# Nanobody design against a HIT domain-containing protein

Target, a HIT domain-containing protein: MSPSDPQCLFCKIVEGKIPSRKVYEDEEILAFHDIHPWAPVHFLMIPKAHIPSMAQVEPQHAALLGRLMTLAPRLALQEGCNPYPAGGFRMVVNTGAEGGQEVPHLHVHVMGGPRPWLKG

Starting nanobody, numbered sequentially: QWQLVESGGGLVQAGGSLRLSCTASGFNVRDFLMAWYRQTAGNEREWVAFIVGDGPPEYAKSVKGRFTISRDNAKNTVYLQMNSLKPEDTAVYYCATLNLYNLYNSEMHWGQGTPVTVSS

Predicted structure:
Amino acid sequence: MSPSDPQCLFCKIVEGKIPSRKVYEDEEILAFHDIHPWAPVHFLMIPKAHIPSMAQVEPQHAALLGRLMTLAPRLALQEGCNPYPAGGFRMVVNTGAEGGQEVPHLHVHVMGGPRPWLKG
Amino acid sequence: QWQLVESGGGLVQAGGSLRLSCTASGFNVRDFLMAWYRQTAGNEREWVAFIVGDGPPEYAKSVKGRFTISRDNAKNTVYLQMNSLKPEDTAVYYCATLNLYNLYNSEMHWGQGTPVTVSS
Repeated sequence: MSPSDPQCLFCKIVEGKIPSRKVYEDEEILAFHDIHPWAPVHFLMIPKAHIPSMAQVEPQHAALLGRLMTLAPRLALQEGCNPYPAGGFRMVVNTGAEGGQEVPHLHVHVMGGPRPWLKG
Repeated sequence: QWQLVESGGGLVQAGGSLRLSCTASGFNVRDFLMAWYRQTAGNEREWVAFIVGDGPPEYAKSVKGRFTISRDNAKNTVYLQMNSLKPEDTAVYYCATLNLYNLYNSEMHWGQGTPVTVSS
């Protein structure tokens, strides 16, 4: 049984209390579209278990995060990112307030299509 | 300051149709996830349809093919067209939106609800 927080927005999405436009789901991972996308393809990948941020990741999370990282390229292509090397996607994990994290549940942004941001 | 006002509920015979309206003020319906929920006596509110951004409408399995959610940005209004109504569709219907700008808590904003009774 993975931990859950009833006040957490993403835990509510995992539980189906708040709807989402799903990209992928299995027993440990949920991926869904960001409702305010920064790029033509923009979705989030989260562990279903409530891990507040990258700062709370422990060695026992290695297999889960490895699965998440290897799944991301498949989902990026599925959602419309063009293949390496001419195309691509960006993965971003914001951690803590100074890292720009807005929801206290570990989430990875996957963004692709033409870059809307300046080079950096 | 955010308000959601539902209308269009009432009594209808099984097999009939109703159109619910939800007019928003304080925000633009185009910019947020907009959903219809329903609540039967003794149960929690459950979503039945939602729309977000330019993505396609999504429906709960129990209403798919019978209900249609739509949005009129000029009137800042969301509609639920309910066709082929069944007695089990009897509920109080709520318009809802999710405020995602609260960094520490996520909150649904709710209308006051519009009762729908489907008689057999």

All structures and binding changes here were predicted by a computational model, and none was measured.

## Y101N + S106D

The first design, Y101N + S106D in CDR3, ranked lower than the start. The binder's Ser106 had rested against target Leu9, while Tyr101 had no consistent partner. A charge beside leucine may have been unfavorable, but the new complex could not be modelled reliably.

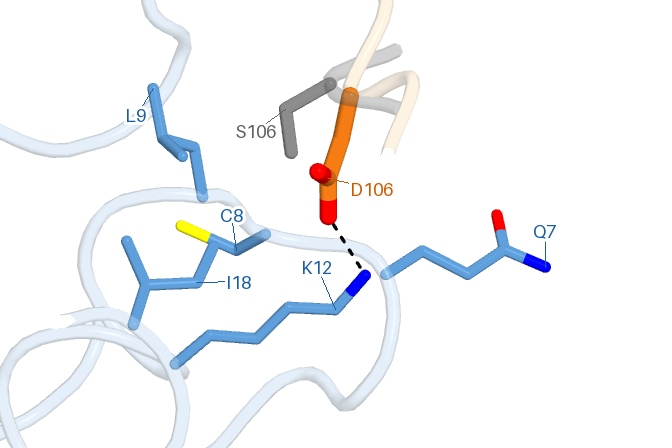
S106D near target Gln7, Cys8, Leu9, Lys12 and Ile18, with the old side chain gray, the new one orange and target residues blue. Only one of the repeated predictions is pictured each time, with dashes for its possible hydrogen bonds; the description keeps to bonds found in a majority of the models.

## L103H + N105T

L103H + N105T, also in CDR3, was predicted to bind more weakly than the start. The binder's Leu103 had lain against target Glu102, and Asn105 had grazed target Gln7. With no dependable pose for this design, the cause stayed open.

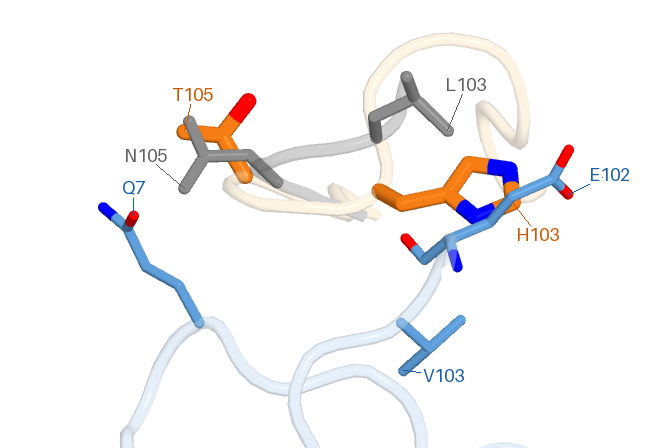
L103H and N105T beside target Gln7, Glu102 and Val103.

## S106G + M108F

The CDR3 pair S106G + M108F ranked below the start. It removed the side chain that met target Leu9 and put a rigid ring where methionine had brushed target Ile18. The resulting pose was too uncertain to implicate either swap.

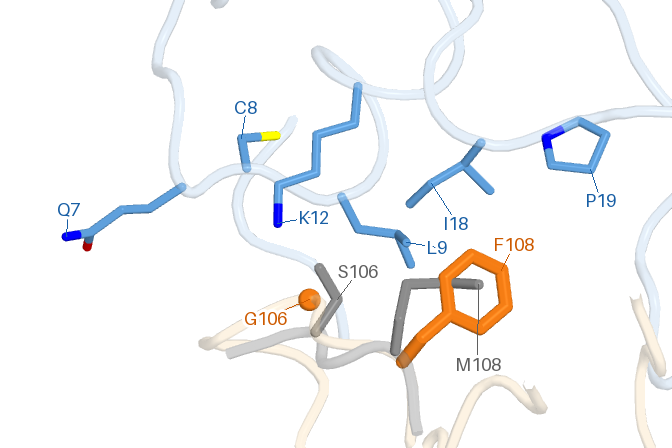
S106G and M108F with target residues including Leu9, Lys12 and Ile18.

## F50M + V52Y

Swapping F50M + V52Y into CDR2 was predicted to be damaging. The binder's Phe50 had covered target Pro19, Ser20 and Arg21, while Val52 met target Arg21 and Ile35. Losing one ring and adding another nearby may have spoiled that fit, though no reliable structure emerged.

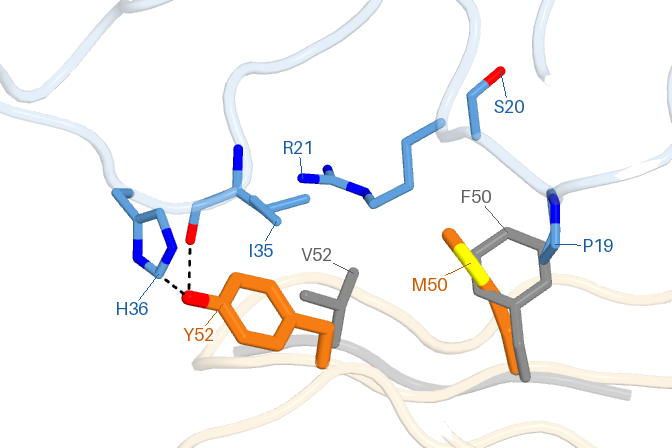
F50M and V52Y among target Pro19, Ser20, Arg21, Ile35 and His36.

## F50Y + L100I

F50Y + L100I was expected to be a weaker binder than the start. It added a hydroxyl to the ring over target Pro19 and moved the branch point of a CDR3 side chain touching target Ile35. Although both swaps were conservative, the binder could no longer be placed with confidence.

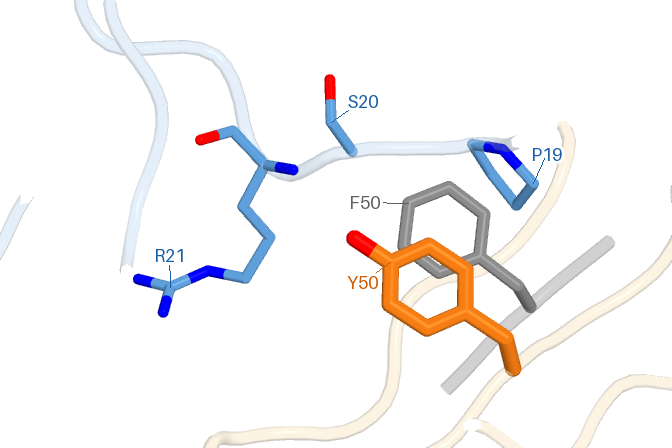
F50Y beside target Pro19, Ser20 and Arg21.

## N28T + S106G

N28T + S106G ranked higher and became the best design so far. Position 28 in CDR1 made no lasting contact before or after. Gly106 only skimmed target Leu9, Lys12 and Ile18, but neighboring binder Asn105 gained a backbone hydrogen bond to Lys12, while binder Leu103 left target Glu102.

Glycine's flexibility may have let CDR3 settle differently. The result also cast suspicion on M108F in the earlier pairing, although S106G was never tested alone.

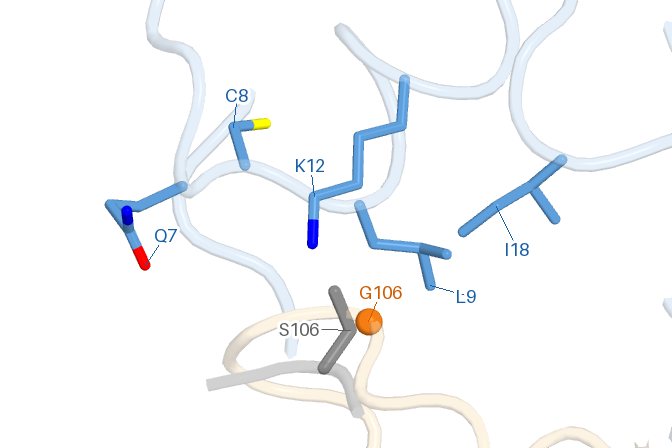
S106G with target Gln7, Cys8, Leu9, Lys12 and Ile18.

## G55A + M108L

With G55A + M108L added, the nanobody was predicted to bind more tightly, and both swaps were kept. In CDR2, Ala55 packed against target Arg21, which glycine had scarcely reached. Binder Leu108 retained methionine's contact with target Ile18. The extra methyl group, leucine's lower flexibility, or both could have helped.

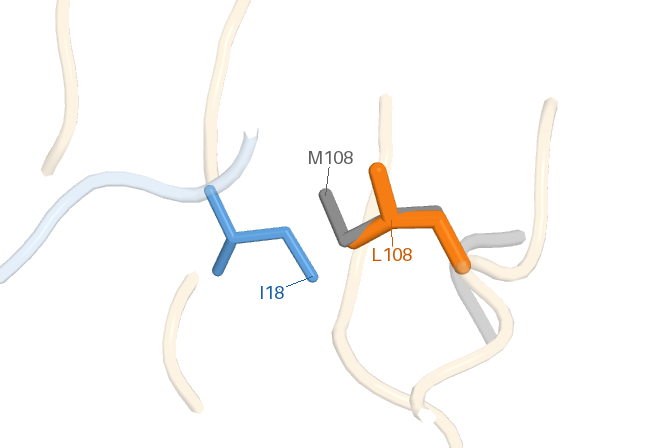
M108L next to target Ile18.

## F32Q + Y104R

F32Q + Y104R was predicted to be advantageous and was carried forward. Neither residue at CDR1 position 32 engaged the target steadily. In CDR3, Tyr104 had hydrogen-bonded to the backbone of target Gln101 and leaned on Glu102 and Pro104. Arginine only brushed target Gln7, Cys8, Leu9, Glu102 and Pro104. These lighter contacts did not explain the gain.

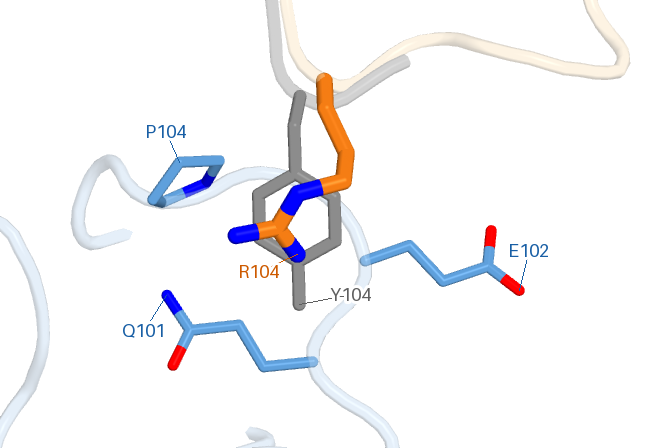
Y104R near target Gln101, Glu102 and Pro104.

## D31Y + E58R

D31Y + E58R ranked far below the best design so far. Glu58 in CDR2 had formed a salt bridge with target Arg21, and arginine there brought two positive charges together. That reversal probably outweighed the backbone hydrogen bond that Tyr31 in CDR1 made to target His36.

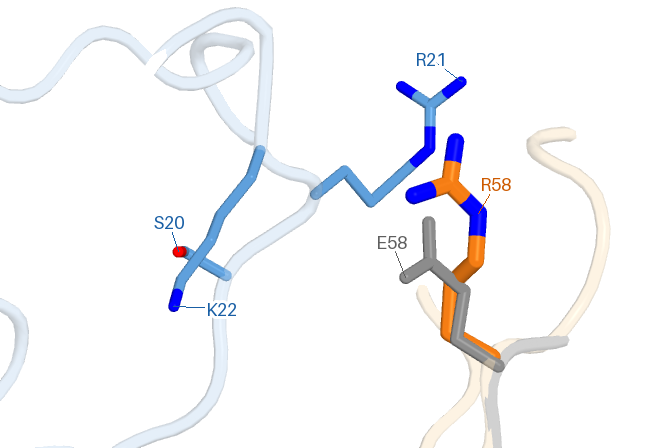
E58R alongside target Ser20, Arg21 and Lys22.

## L33V + N105E

Much weaker binding was predicted for L33V + N105E. Val33 in CDR1 settled against target Ile35, but binder Val52 lost its contact with that residue. In CDR3, Glu105 gave up asparagine's backbone hydrogen bond to target Lys12 and formed no salt bridge in return. Loop positioning may have mattered more than a nearby opposite charge.

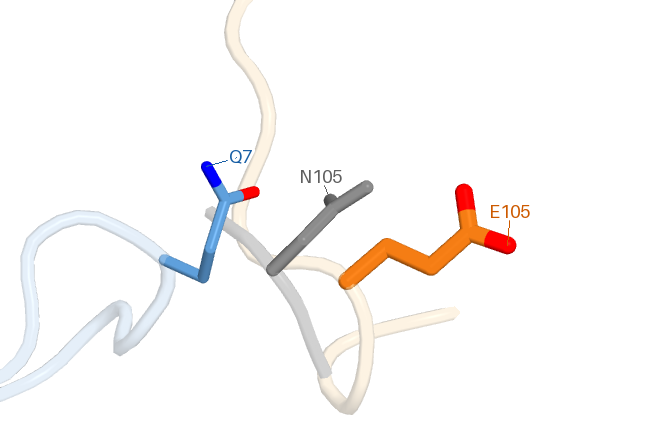
N105E near target Gln7.

## E58K + L100V

The E58K + L100V design was expected to be a far weaker binder. Its Val100 still reached target Ile35 and His36, and its Pro56 gained a backbone hydrogen bond to target Arg21. Lys58, however, replaced the salt bridge to Arg21 with a like charge, making it the likelier cause.

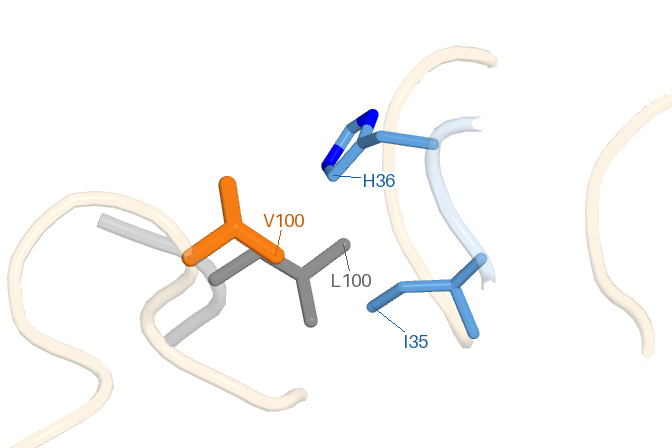
L100V beside target Ile35 and His36.

## E58D + L103E

E58D + L103E ranked lower, and neither new residue held a steady contact. Aspartate kept the charge but was apparently too short to reach target Arg21. Glu103 lost leucine's hydrophobic contact, which in the best design so far was with target Leu9. Elsewhere in CDR3, Leu100 left target His36, and Asn105 and Gly106 lost their backbone hydrogen bonds to target Lys12.

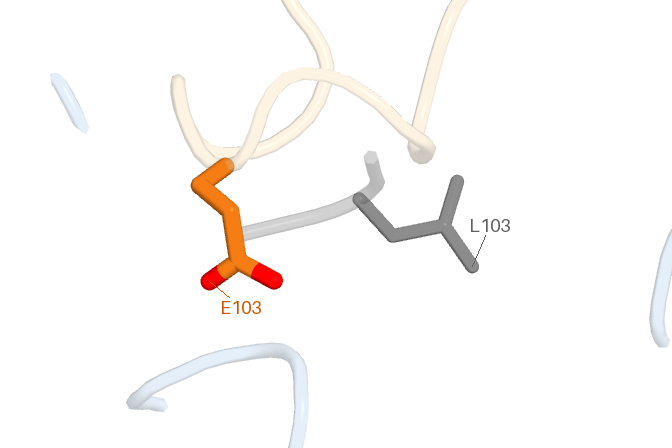
L103E, with the old binder overlaid on the new pose and no target residue near enough to draw.

## F50W + L108P

F50W + L108P was predicted to be severely damaging. Tryptophan may have been too large for the site over target Pro19, Ser20 and Arg21, or proline may have distorted CDR3 where leucine had met target Ile18. Without a trustworthy pose, both ideas remained conjecture.

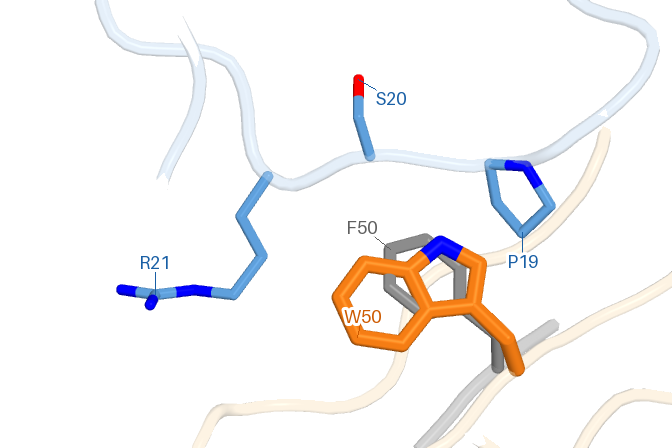
F50W with target Pro19, Ser20 and Arg21.

## L98V + R104N

Shortening two CDR3 side chains through L98V + R104N gave a lower-ranking design. Val98 only grazed target Leu9 and Ile18, where leucine had packed, and Asn104 found no regular partner. The binder's Leu103 moved from target Leu9 to Glu102, its Leu100 left target His36, and its Asn105 lost the bond to target Lys12. Together, these changes suggested a shifted loop.

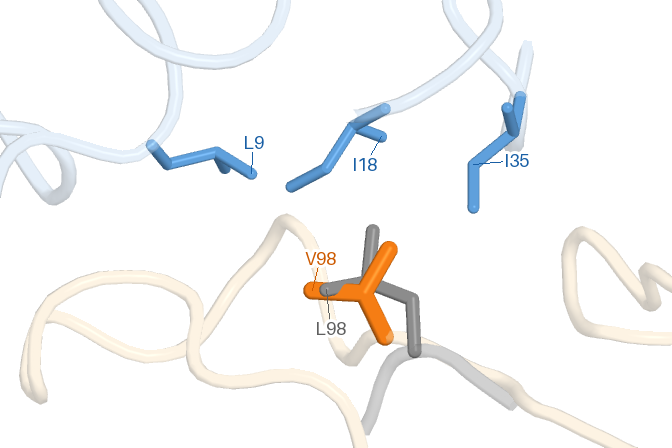
L98V among target Leu9, Ile18 and Ile35.

## F50V + E58Y

F50V + E58Y was predicted to bind far more weakly. Of phenylalanine's target partners, Val50 kept only Pro19. Binder Tyr58 spread over target Pro19, Ser20 and Arg21 but could not form the salt bridge, and binder Ala55 lost touch with Arg21. A ring at 58 seemingly could not make up for these losses.

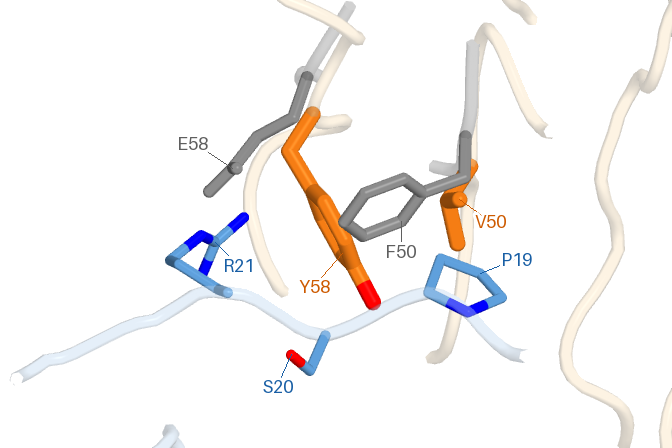
E58Y and F50V by target Pro19, Ser20 and Arg21.

## L98F + L103Y

The aromatic swaps L98F + L103Y were expected to make a weaker binder. Phe98 kept the contacts with target Leu9 and Ile18, whereas Tyr103 lay against target Glu102, Val103 and Pro104 instead of Leu9. Binder Leu33 gained packing against target Ile35, but Leu100 and Asn105 lost their respective links to target His36 and Lys12. The added bulk may have displaced CDR3.

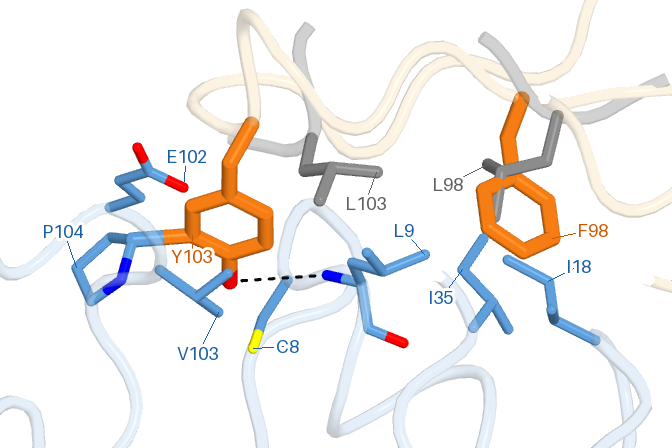
L103Y and L98F with target residues including Leu9, Ile18, Glu102, Val103 and Pro104.

## L33I + E58Q

L33I + E58Q ranked much lower. Binder position 33 stayed marginal, just brushing target Pro19. Gln58 still lay against target Arg21, with glutamate's length but no salt bridge. This suggested that losing the charge was costly even without repulsion, although L33I may have contributed.

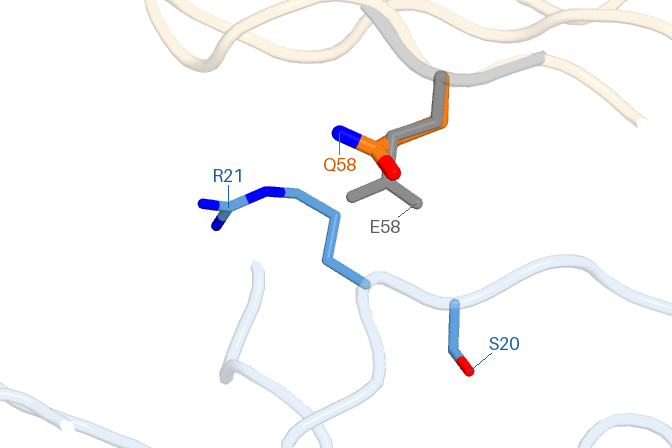
E58Q next to target Ser20 and Arg21.

## E58R + R104K

E58R + R104K was predicted to be highly damaging. Binder Lys104 preserved the positive charge and faint contacts with target Gln7 and Pro104. Binder Arg58 again faced target Arg21, and the large drop with a different accompanying swap strengthened the case against that charge reversal.

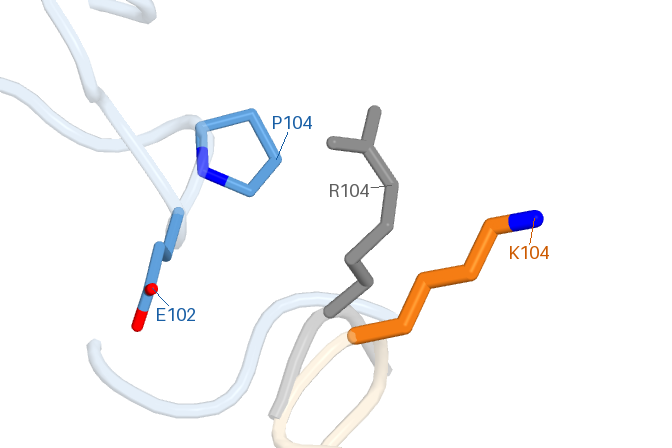
R104K near target Glu102 and Pro104.

## N28T + F32Q + G55A + Y104R + S106G + M108L

The best design overall combined these six swaps and ranked far higher than the start. Its interface was predicted with moderate confidence.

Final sequence: QWQLVESGGGLVQAGGSLRLSCTASGFTVRDQLMAWYRQTAGNEREWVAFIVGDAPPEYAKSVKGRFTISRDNAKNTVYLQMNSLKPEDTAVYYCATLNLYNLRNGELHWGQGTPVTVSS

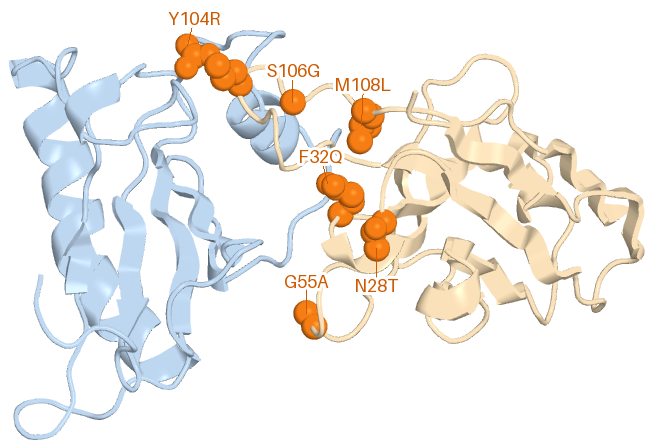
The whole final complex, with the target pale blue, the binder pale orange and side chains that differ from the start as orange spheres.

## What the predictions favored

The clearest preference was for glutamate at binder position 58, paired with target Arg21. Designs with a neutral or positive residue there ranked far lower, and the one with aspartate fell less. Swaps always came in pairs, so this and the other single-position preferences were inferences.

Around that salt bridge, the predictions favored binder Phe50 over target Pro19, Ser20 and Arg21, a small Ala55 against Arg21, and Val52 against target Ile35. In the binder's framework, Trp47 met target Pro19 and Tyr37 hydrogen-bonded to the backbone of target Lys17, but neither was varied.

In CDR3, they favored leucines at 98, 100, 103 and 108 against target Leu9, Ile18, Ile35 and His36, with Asn105 and Gly106 making backbone hydrogen bonds to target Lys12. The changes to avoid were replacing Glu58 or Phe50, putting aromatic, polar or shorter residues in place of those leucines, and drawing the loop away from Lys12.